The target is a transposase from Bacillales.

Target sequence: MKNHVYQNGRLIQTNKKFSALKQKQKEWITNELRQRYISAINHPHVKLNPKKRDQILDEVYDLIEGKEIWIPYGEVKRHYFSKIPSFIRKNKKMMQEEIKGES

Starting nanobody, numbered sequentially along its chain: DVQLVESGGGLVQAGGSLRLSCAASGFTFSRYPMYWGRQAPGKGREWVSGISADSEYIYYASSVKGRFTISRDNAKNTLYLQMNNLKPEDTALYYCATLIYGPFSDSDLRFYWGQGTQVTVSS

Predicted structure:
Amino acid sequence: MKNHVYQNGRLIQTNKKFSALKQKQKEWITNELRQRYISAINHPHVKLNPKKRDQILDEVYDLIEGKEIWIPYGEVKRHYFSKIPSFIRKNKKMMQEEIKGES
Amino acid sequence: DVQLVESGGGLVQAGGSLRLSCAASGFTFSRYPMYWGRQAPGKGREWVSGISADSEYIYYASSVKGRFTISRDNAKNTLYLQMNNLKPEDTALYYCATLIYGPFSDSDLRFYWGQGTQVTVSS
């Protein structure tokens, strides 16, 4: 079978894209990445250094494997990196909106 | 129940120093970022400083950078703000805050605030 291998007696798709995950799985993975990223930053303009950025990815990928969700590491990494600008914008918006309503 | 209680405010002469504390309870303090905000009379609230859960990332507003030092003691569930070289424009009600996952949604972060402690800097 094209684009598949056997691993531990299971047929696994080697080219599975992040977009092919179930919607709840995509949302859960994105939430785990976002929460860790935003909790690690403390300012609307801060971008995490590569070491901390990548540690978050590895922690979330361990959770993905623990739930036995098949997705290649590189697909999660690509999704995560594409989402980092949105995480930064969300944190900035949250902090700005929090003090805007206090005047 | 998230609870944040500030203390250490008071009246101080310009050029003086104060140390604020924020005692936290009702959540796992070591997992969440902490912040100081302030509100001067007749003005909106502003962010002063922030610190990440593990203290690796620290932020200061430009108006306090070099004069204020934020720190945390995760063993004591306490946030600190050391304020040096105080100026009359630092006069404000100072609040601590945290950003925690909301109890109703596993996807949303929410801010929680203390009641504040008053700092008054006389010229």

All structures and outcomes here come from a structural model, so they are plausible predictions that no experiment has checked.

Step 1. In the binder, Y35 (CDR1) rests against target N42 and M95, Y59 (CDR2) against target H43, and F111 (CDR3) against target M94, M95 and E98. What does Y35->N + Y59->H + F111->Y do?

Prediction: The variant ranks far worse than the starting design, which remains the incumbent, or best design so far. It has no reliable pose. Disturbed aromatic packing is a plausible cause, though no single substitution can be blamed.

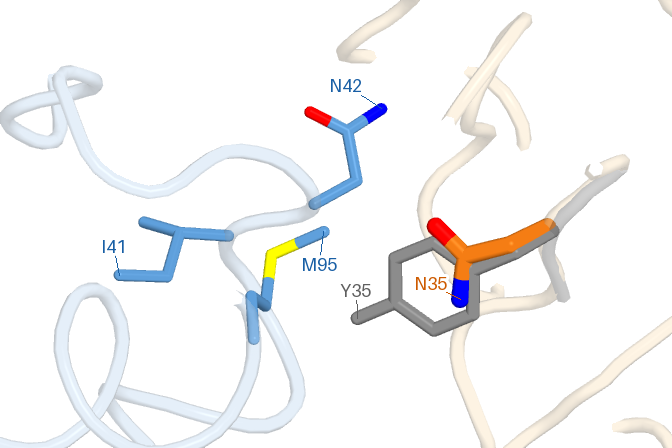
Y35->N overlaid on the incumbent's pose, with the old side chain gray, the new one orange, and target I41, N42 and M95 blue. Here and below, any dashes link polar atoms that lie close in one sampled model; the text follows the consensus of the predictions, so the two can differ.

Step 2. Binder S107 in CDR3 grazes target N31 and R34, while binder F111 covers target M94, M95 and E98. How does S107->R + F111->M fare?

Prediction: It is predicted to bind more weakly and cannot be placed with confidence. Flexible methionine may cover the target helix less well than a flat ring, or target R34 may repel the arginine.

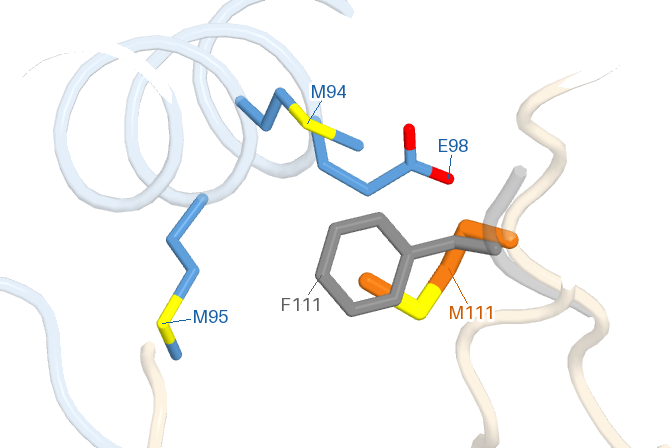
F111->M overlaid on the incumbent's pose, beside target M94, M95 and E98.

Step 3. Binder Y57 in CDR2 lies against target V46 and L48 and hydrogen-bonds to target N42 and N49. Binder Y59 meets target H43, and binder S107 skims target N31 and R34. What follows from Y57->L + Y59->L + S107->H?

Prediction: Computed binding goes down sharply, leaving no dependable pose. Leucine lacks tyrosine's ring and hydroxyl, which probably suit this partly polar target loop.

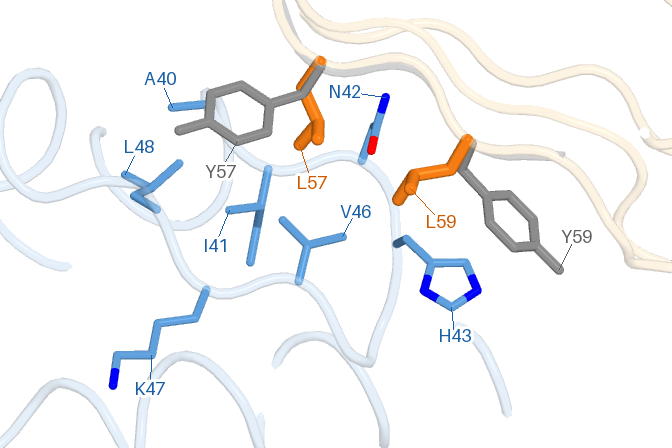
Y57->L + Y59->L overlaid on the incumbent's pose, near target N42, H43, V46 and L48.

Step 4. With binder S107 at the fringe by target N31 and R34, and binder F111 on the target's M94 to E98 stretch, what does S107->A + F111->R do?

Prediction: It ranks far worse, and its placement is uncertain. Arginine could in principle pair with target E98, but burying a charge against methionines likely costs more.

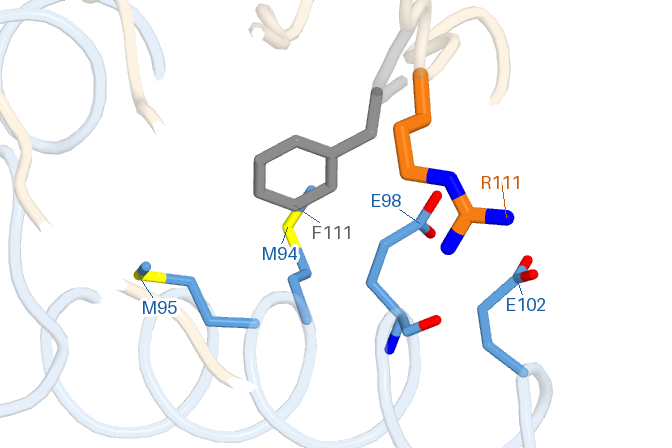
F111->R overlaid on the incumbent's pose, with target M94, M95, E98 and E102.

Step 5. Binder I58 in CDR2 brushes target N42. In CDR3, D108 has no lasting partner and L109 leans on target I38 and M94. What about I58->L + D108->F + L109->Y?

Prediction: It ranks about the same, so the incumbent stays. Binder Y109 keeps the leucine's partners and adds target K90, while L58 and F108 add nothing. Binder R31 nears the like-charged target R36 and binder R45 leaves target E102, possibly offsetting any gain.

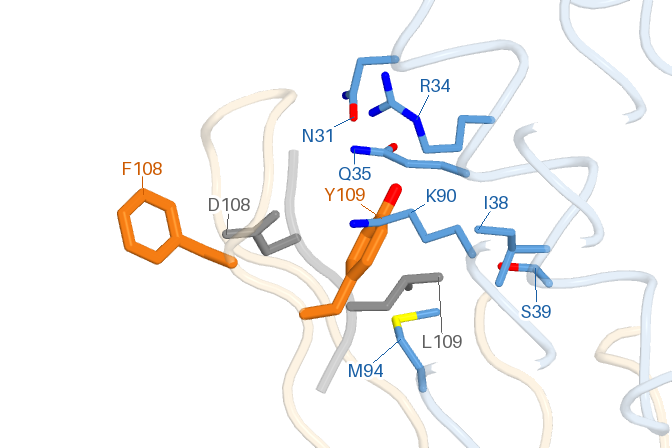
D108->F + L109->Y, with target R34, I38, K90 and M94.

Step 6. Binder L109 contacts target I38 and M94. What happens with L109->S alone?

Prediction: Computed binding hardly moves, and the substitution is not kept. Serine only grazes target M94, but binder Y101 now reaches target I38 and binder D106 meets target R34. The rest of CDR3 may be compensating.

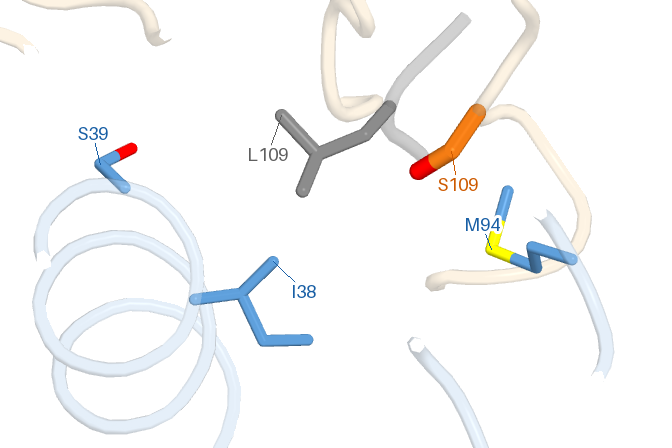
L109->S, with target I38, S39 and M94.

Step 7. Binder A53 in CDR2 makes slight contact with target S39. What does A53->P do?

Prediction: The variant is predicted to bind more tightly and becomes the incumbent. The proline settles against target A40, and binder Y101 gains a hydrogen bond to target Q35. The compact ring probably adds nonpolar contact while stiffening CDR2.

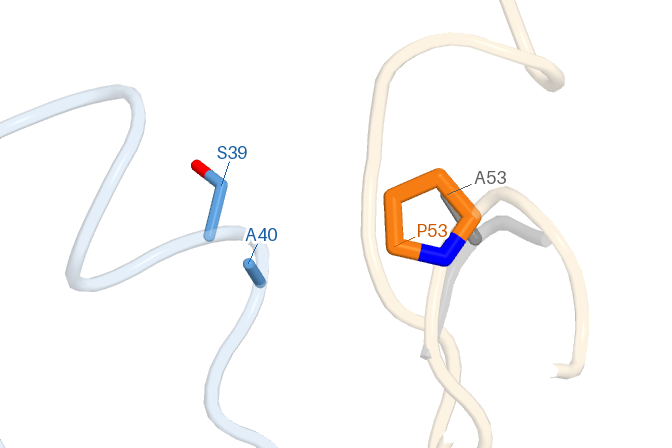
A53->P, with target S39 and A40.

Step 8. Binder Y35 touches target N42 and M95, binder S107 skims target N31 and Q35, and binder F111 covers target M94, M95 and E98. How does Y35->G + S107->A + F111->E compare?

Prediction: It is predicted to impair binding severely, and no trustworthy pose emerges. Likely causes are the removal of rings around target M95 and a negative charge beside target E98.

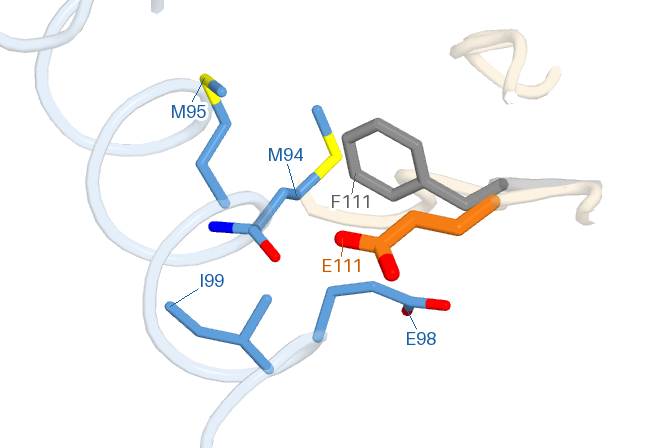
F111->E overlaid on the incumbent's pose, near target M94, M95, E98 and I99.

Step 9. Binder Y59 rests on target H43, and binder F111 on target M94, M95 and E98. What comes of Y59->Q + F111->I?

Prediction: It ranks far worse, with no settled pose. Isoleucine is still hydrophobic, so ring shape may matter at binder position 111, although losing the tyrosine could equally be responsible.

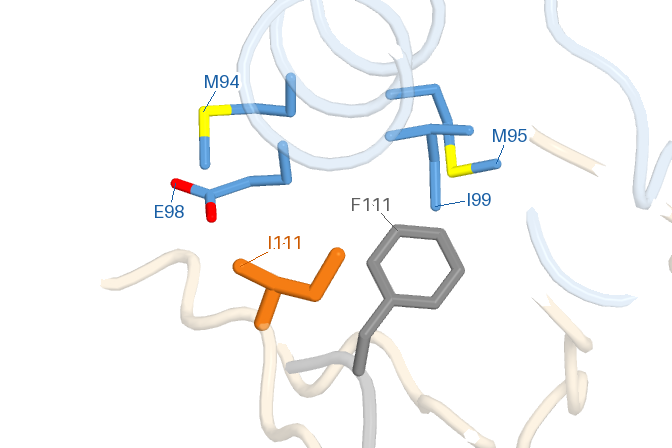
F111->I, with target M94, M95, E98 and I99.

Step 10. Binder S107 only just reaches target N31 and Q35. What does S107->G do?

Prediction: The ranking is essentially unchanged, and the incumbent stands. Glycine makes no lasting contact, and binder Y101 loses its hydrogen bond to target Q35. The serine appears dispensable.

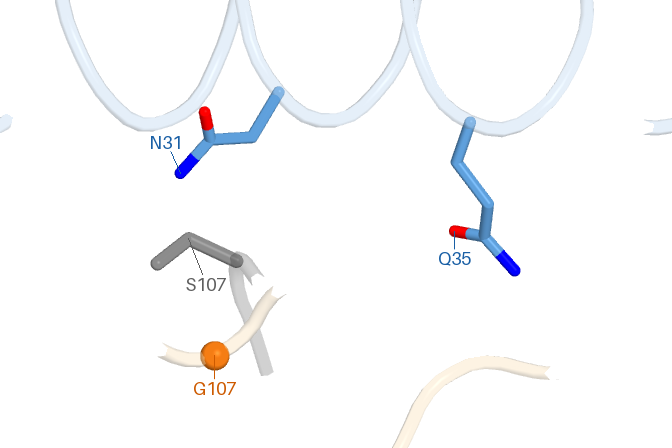
S107->G, with target N31 and Q35.

Step 11. In CDR2, binder S52 brushes target A40 and N42, while binder Y57 lies on target L48 and hydrogen-bonds to target N42 and N49. What follows from S52->H + Y57->M?

Prediction: Computed binding goes down steeply. The histidine presses on target A40 and hydrogen-bonds to its backbone, but the methionine keeps only the backbone bond to target N42, and binder G50 loses its own bond to that residue. Losing the tyrosine's hold probably matters, and the bulkier histidine may also displace the loop.

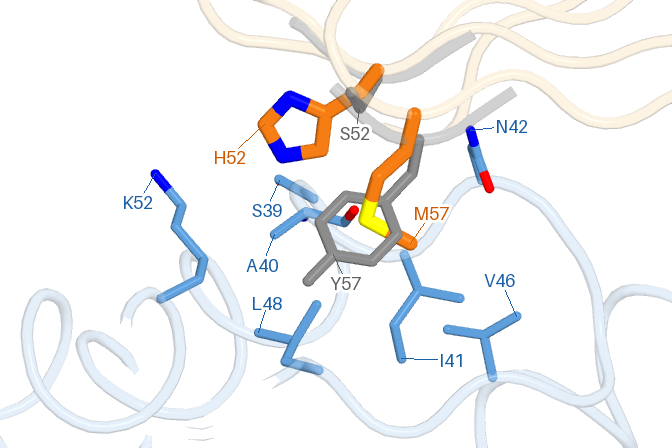
S52->H + Y57->M, with target A40, N42, V46 and L48.

Step 12. Binder Y101 in CDR3 lies against target Q35 and hydrogen-bonds to it. How does Y101->N fare?

Prediction: It ranks about level and is not adopted. Asparagine merely grazes target N31 and Q35, while binder P53 gains contact with target S39. This ring seems to contribute little.

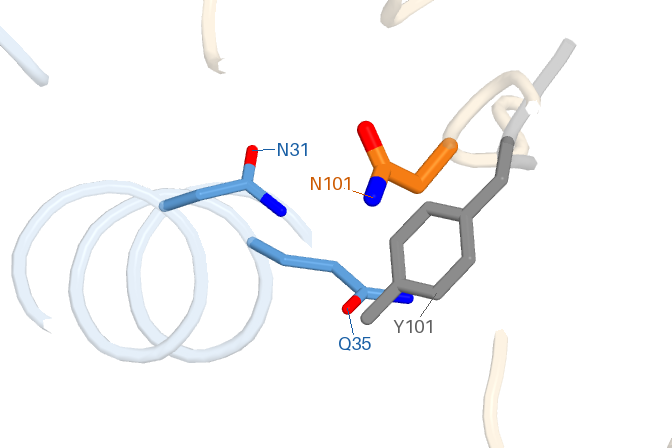
Y101->N, with target N31 and Q35.

Step 13. Binder G102 in CDR3 has no regular target partner. What does G102->P do?

Prediction: Computed binding stays about the same, as does the contact-free position, so the incumbent remains. Binder P53 gains target S39 and binder Y101 loses its hydrogen bond to target Q35. The loop apparently tolerates a stiffer backbone.

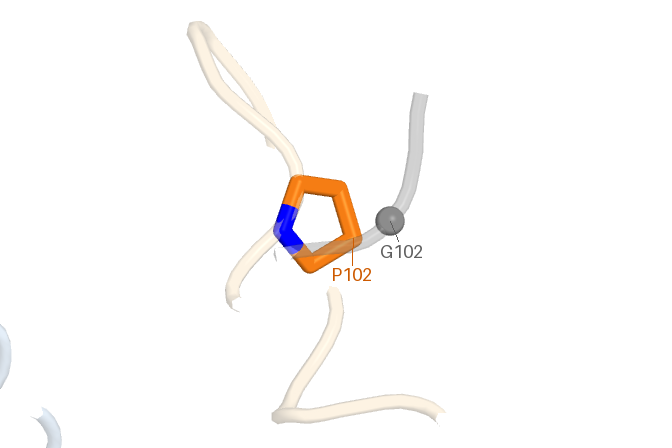
G102->P, with no target residue close enough to draw.

Step 14. Binder Y101 hydrogen-bonds to target Q35, as does the backbone of binder D106 in CDR3. What about Y101->N + D106->S?

Prediction: It ranks much like the incumbent and is set aside. The asparagine hydrogen-bonds to target Q35, which the serine only brushes. A small amide seems an adequate partner for this glutamine.

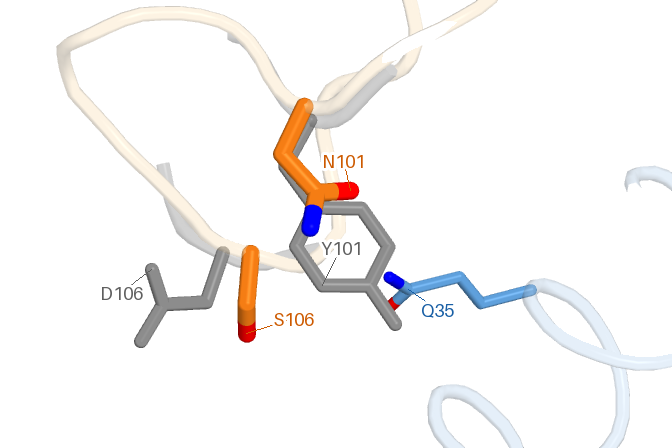
Y101->N + D106->S, with target Q35.

Step 15. In the binder's CDR3, Y101 bonds to target Q35, F104 has no lasting contact, and S107 skims target N31 and Q35. What comes of Y101->N + F104->G + S107->G?

Prediction: Computed binding goes up, making this the incumbent. Binder N101 holds the bond to target Q35, G107 grazes that residue, and G104 has no steady partner. These contacts do not explain the gain. Y101->N and S107->G are each neutral alone, which suggests F104->G or the combination, perhaps acting through loop shape.

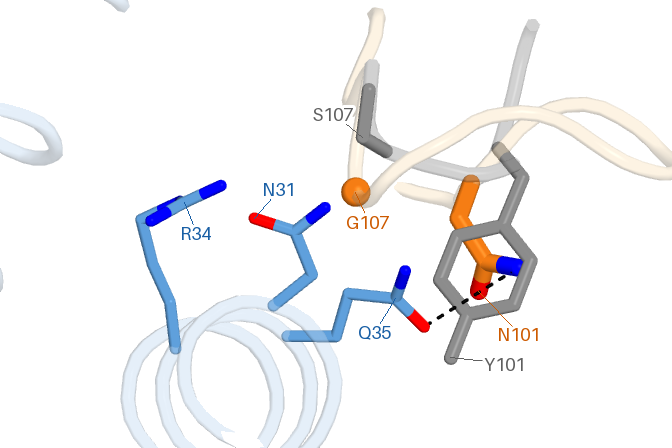
Y101->N + S107->G, with target N31, R34 and Q35.

Step 16. Binder Y32 in CDR1 lightly touches target S39, and binder G102 has no steady partner. How does Y32->S + G102->P compare?

Prediction: It ranks better and takes over as incumbent. Neither new residue holds on to the target, but binder D108 forms a salt bridge with target R34. The benefit may come indirectly from repositioning CDR3, and cannot be assigned to either substitution alone.

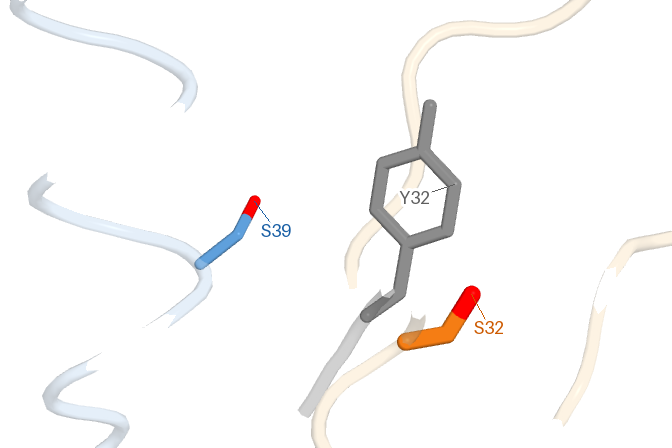
Y32->S, with target S39.

Step 17. Binder N101 hydrogen-bonds to target Q35, and binder L109 rests on target Q35 and I38. What does N101->L + L109->V do?

Prediction: The pair is predicted to impair binding and is dropped. Binder L101 only grazes target Q35, binder V109 just reaches target I38, S39 and M94, and binder L99 loses target M94. The missing hydrogen bond and looser packing may both contribute, though serine is tolerated at binder position 109 in step 6.

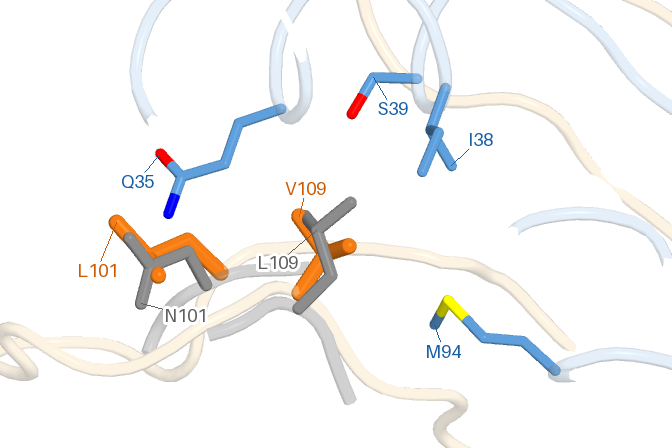
N101->L + L109->V, with target Q35, I38, S39 and M94.

Step 18. Binder I100 in CDR3 makes no persistent target contact. What happens with I100->A?

Prediction: The ranking holds roughly steady, and the incumbent is retained. Alanine also lacks a partner. The salt bridge from binder D108 to target R34 disappears, suggesting that it is not essential.

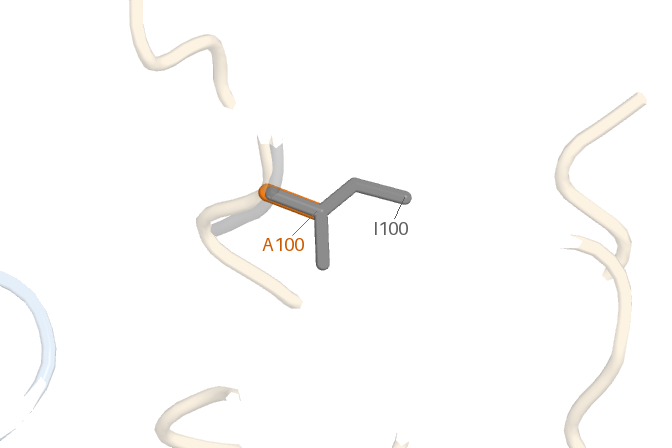
I100->A, with no target residue near enough to show.

Step 19. Binder Y35 lies against target N42 and M95, and binder L109 against target Q35 and I38. How does Y35->R + L109->F fare?

Prediction: It is predicted to bind far more weakly. Arginine hydrogen-bonds to target N42 and still meets target M95, and phenylalanine adds target M94. However, binder E56, N101 and D108 lose their polar links to target K52, Q35 and R34, respectively. Since binder position 109 accepts a ring in step 5, the arginine is the likelier cause.

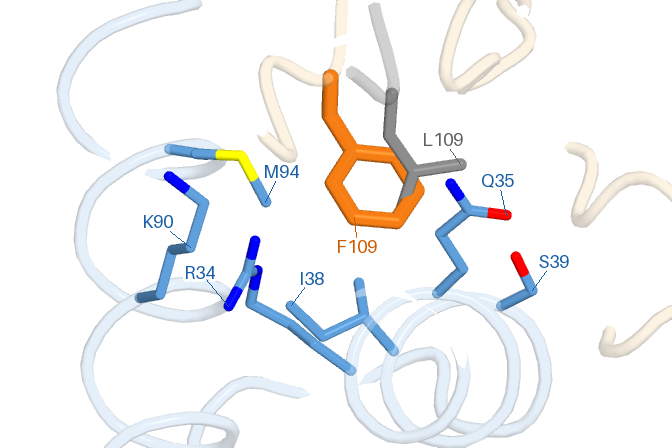
L109->F, with target R34, Q35, I38 and M94.

The best design is the incumbent from step 16, carrying Y32->S + A53->P + Y101->N + G102->P + F104->G + S107->G. It ranks far better than the start, and its interface is predicted with moderate confidence.

Final sequence: DVQLVESGGGLVQAGGSLRLSCAASGFTFSRSPMYWGRQAPGKGREWVSGISPDSEYIYYASSVKGRFTISRDNAKNTLYLQMNNLKPEDTALYYCATLINPPGSDGDLRFYWGQGTQVTVSS

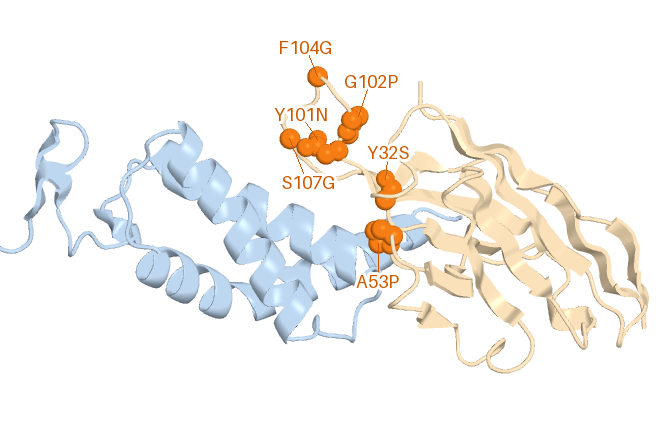
The final complex, with the target pale blue, the binder pale orange, and side chains that differ from the start as orange spheres.

Against this target, the predictions favor aromatic and nonpolar cover for the helix bearing M94, M95, E98 and I99, supplied mainly by binder Y35, W47, L99, F111 and W113. At the target loop from N42 to N49 they favor binder tyrosines 57 and 59, with the acidic binder residues D54 and E56 pairing with target K52 nearby.

Along the target helix from R34 to A40, they favor proline at binder position 53, the only substitution that ranks better on its own. Binder P33 rests on target S39, a hydrogen-bonding side chain at binder position 101 suits target Q35, and binder L109 covers target I38 with some latitude in size.

The predictions argue against replacing binder Y35, Y57, Y59 or F111, and against adding charge beside the target methionines, although all of that evidence comes from combined substitutions. They favor keeping this aromatic core and adjusting the loop residues around it.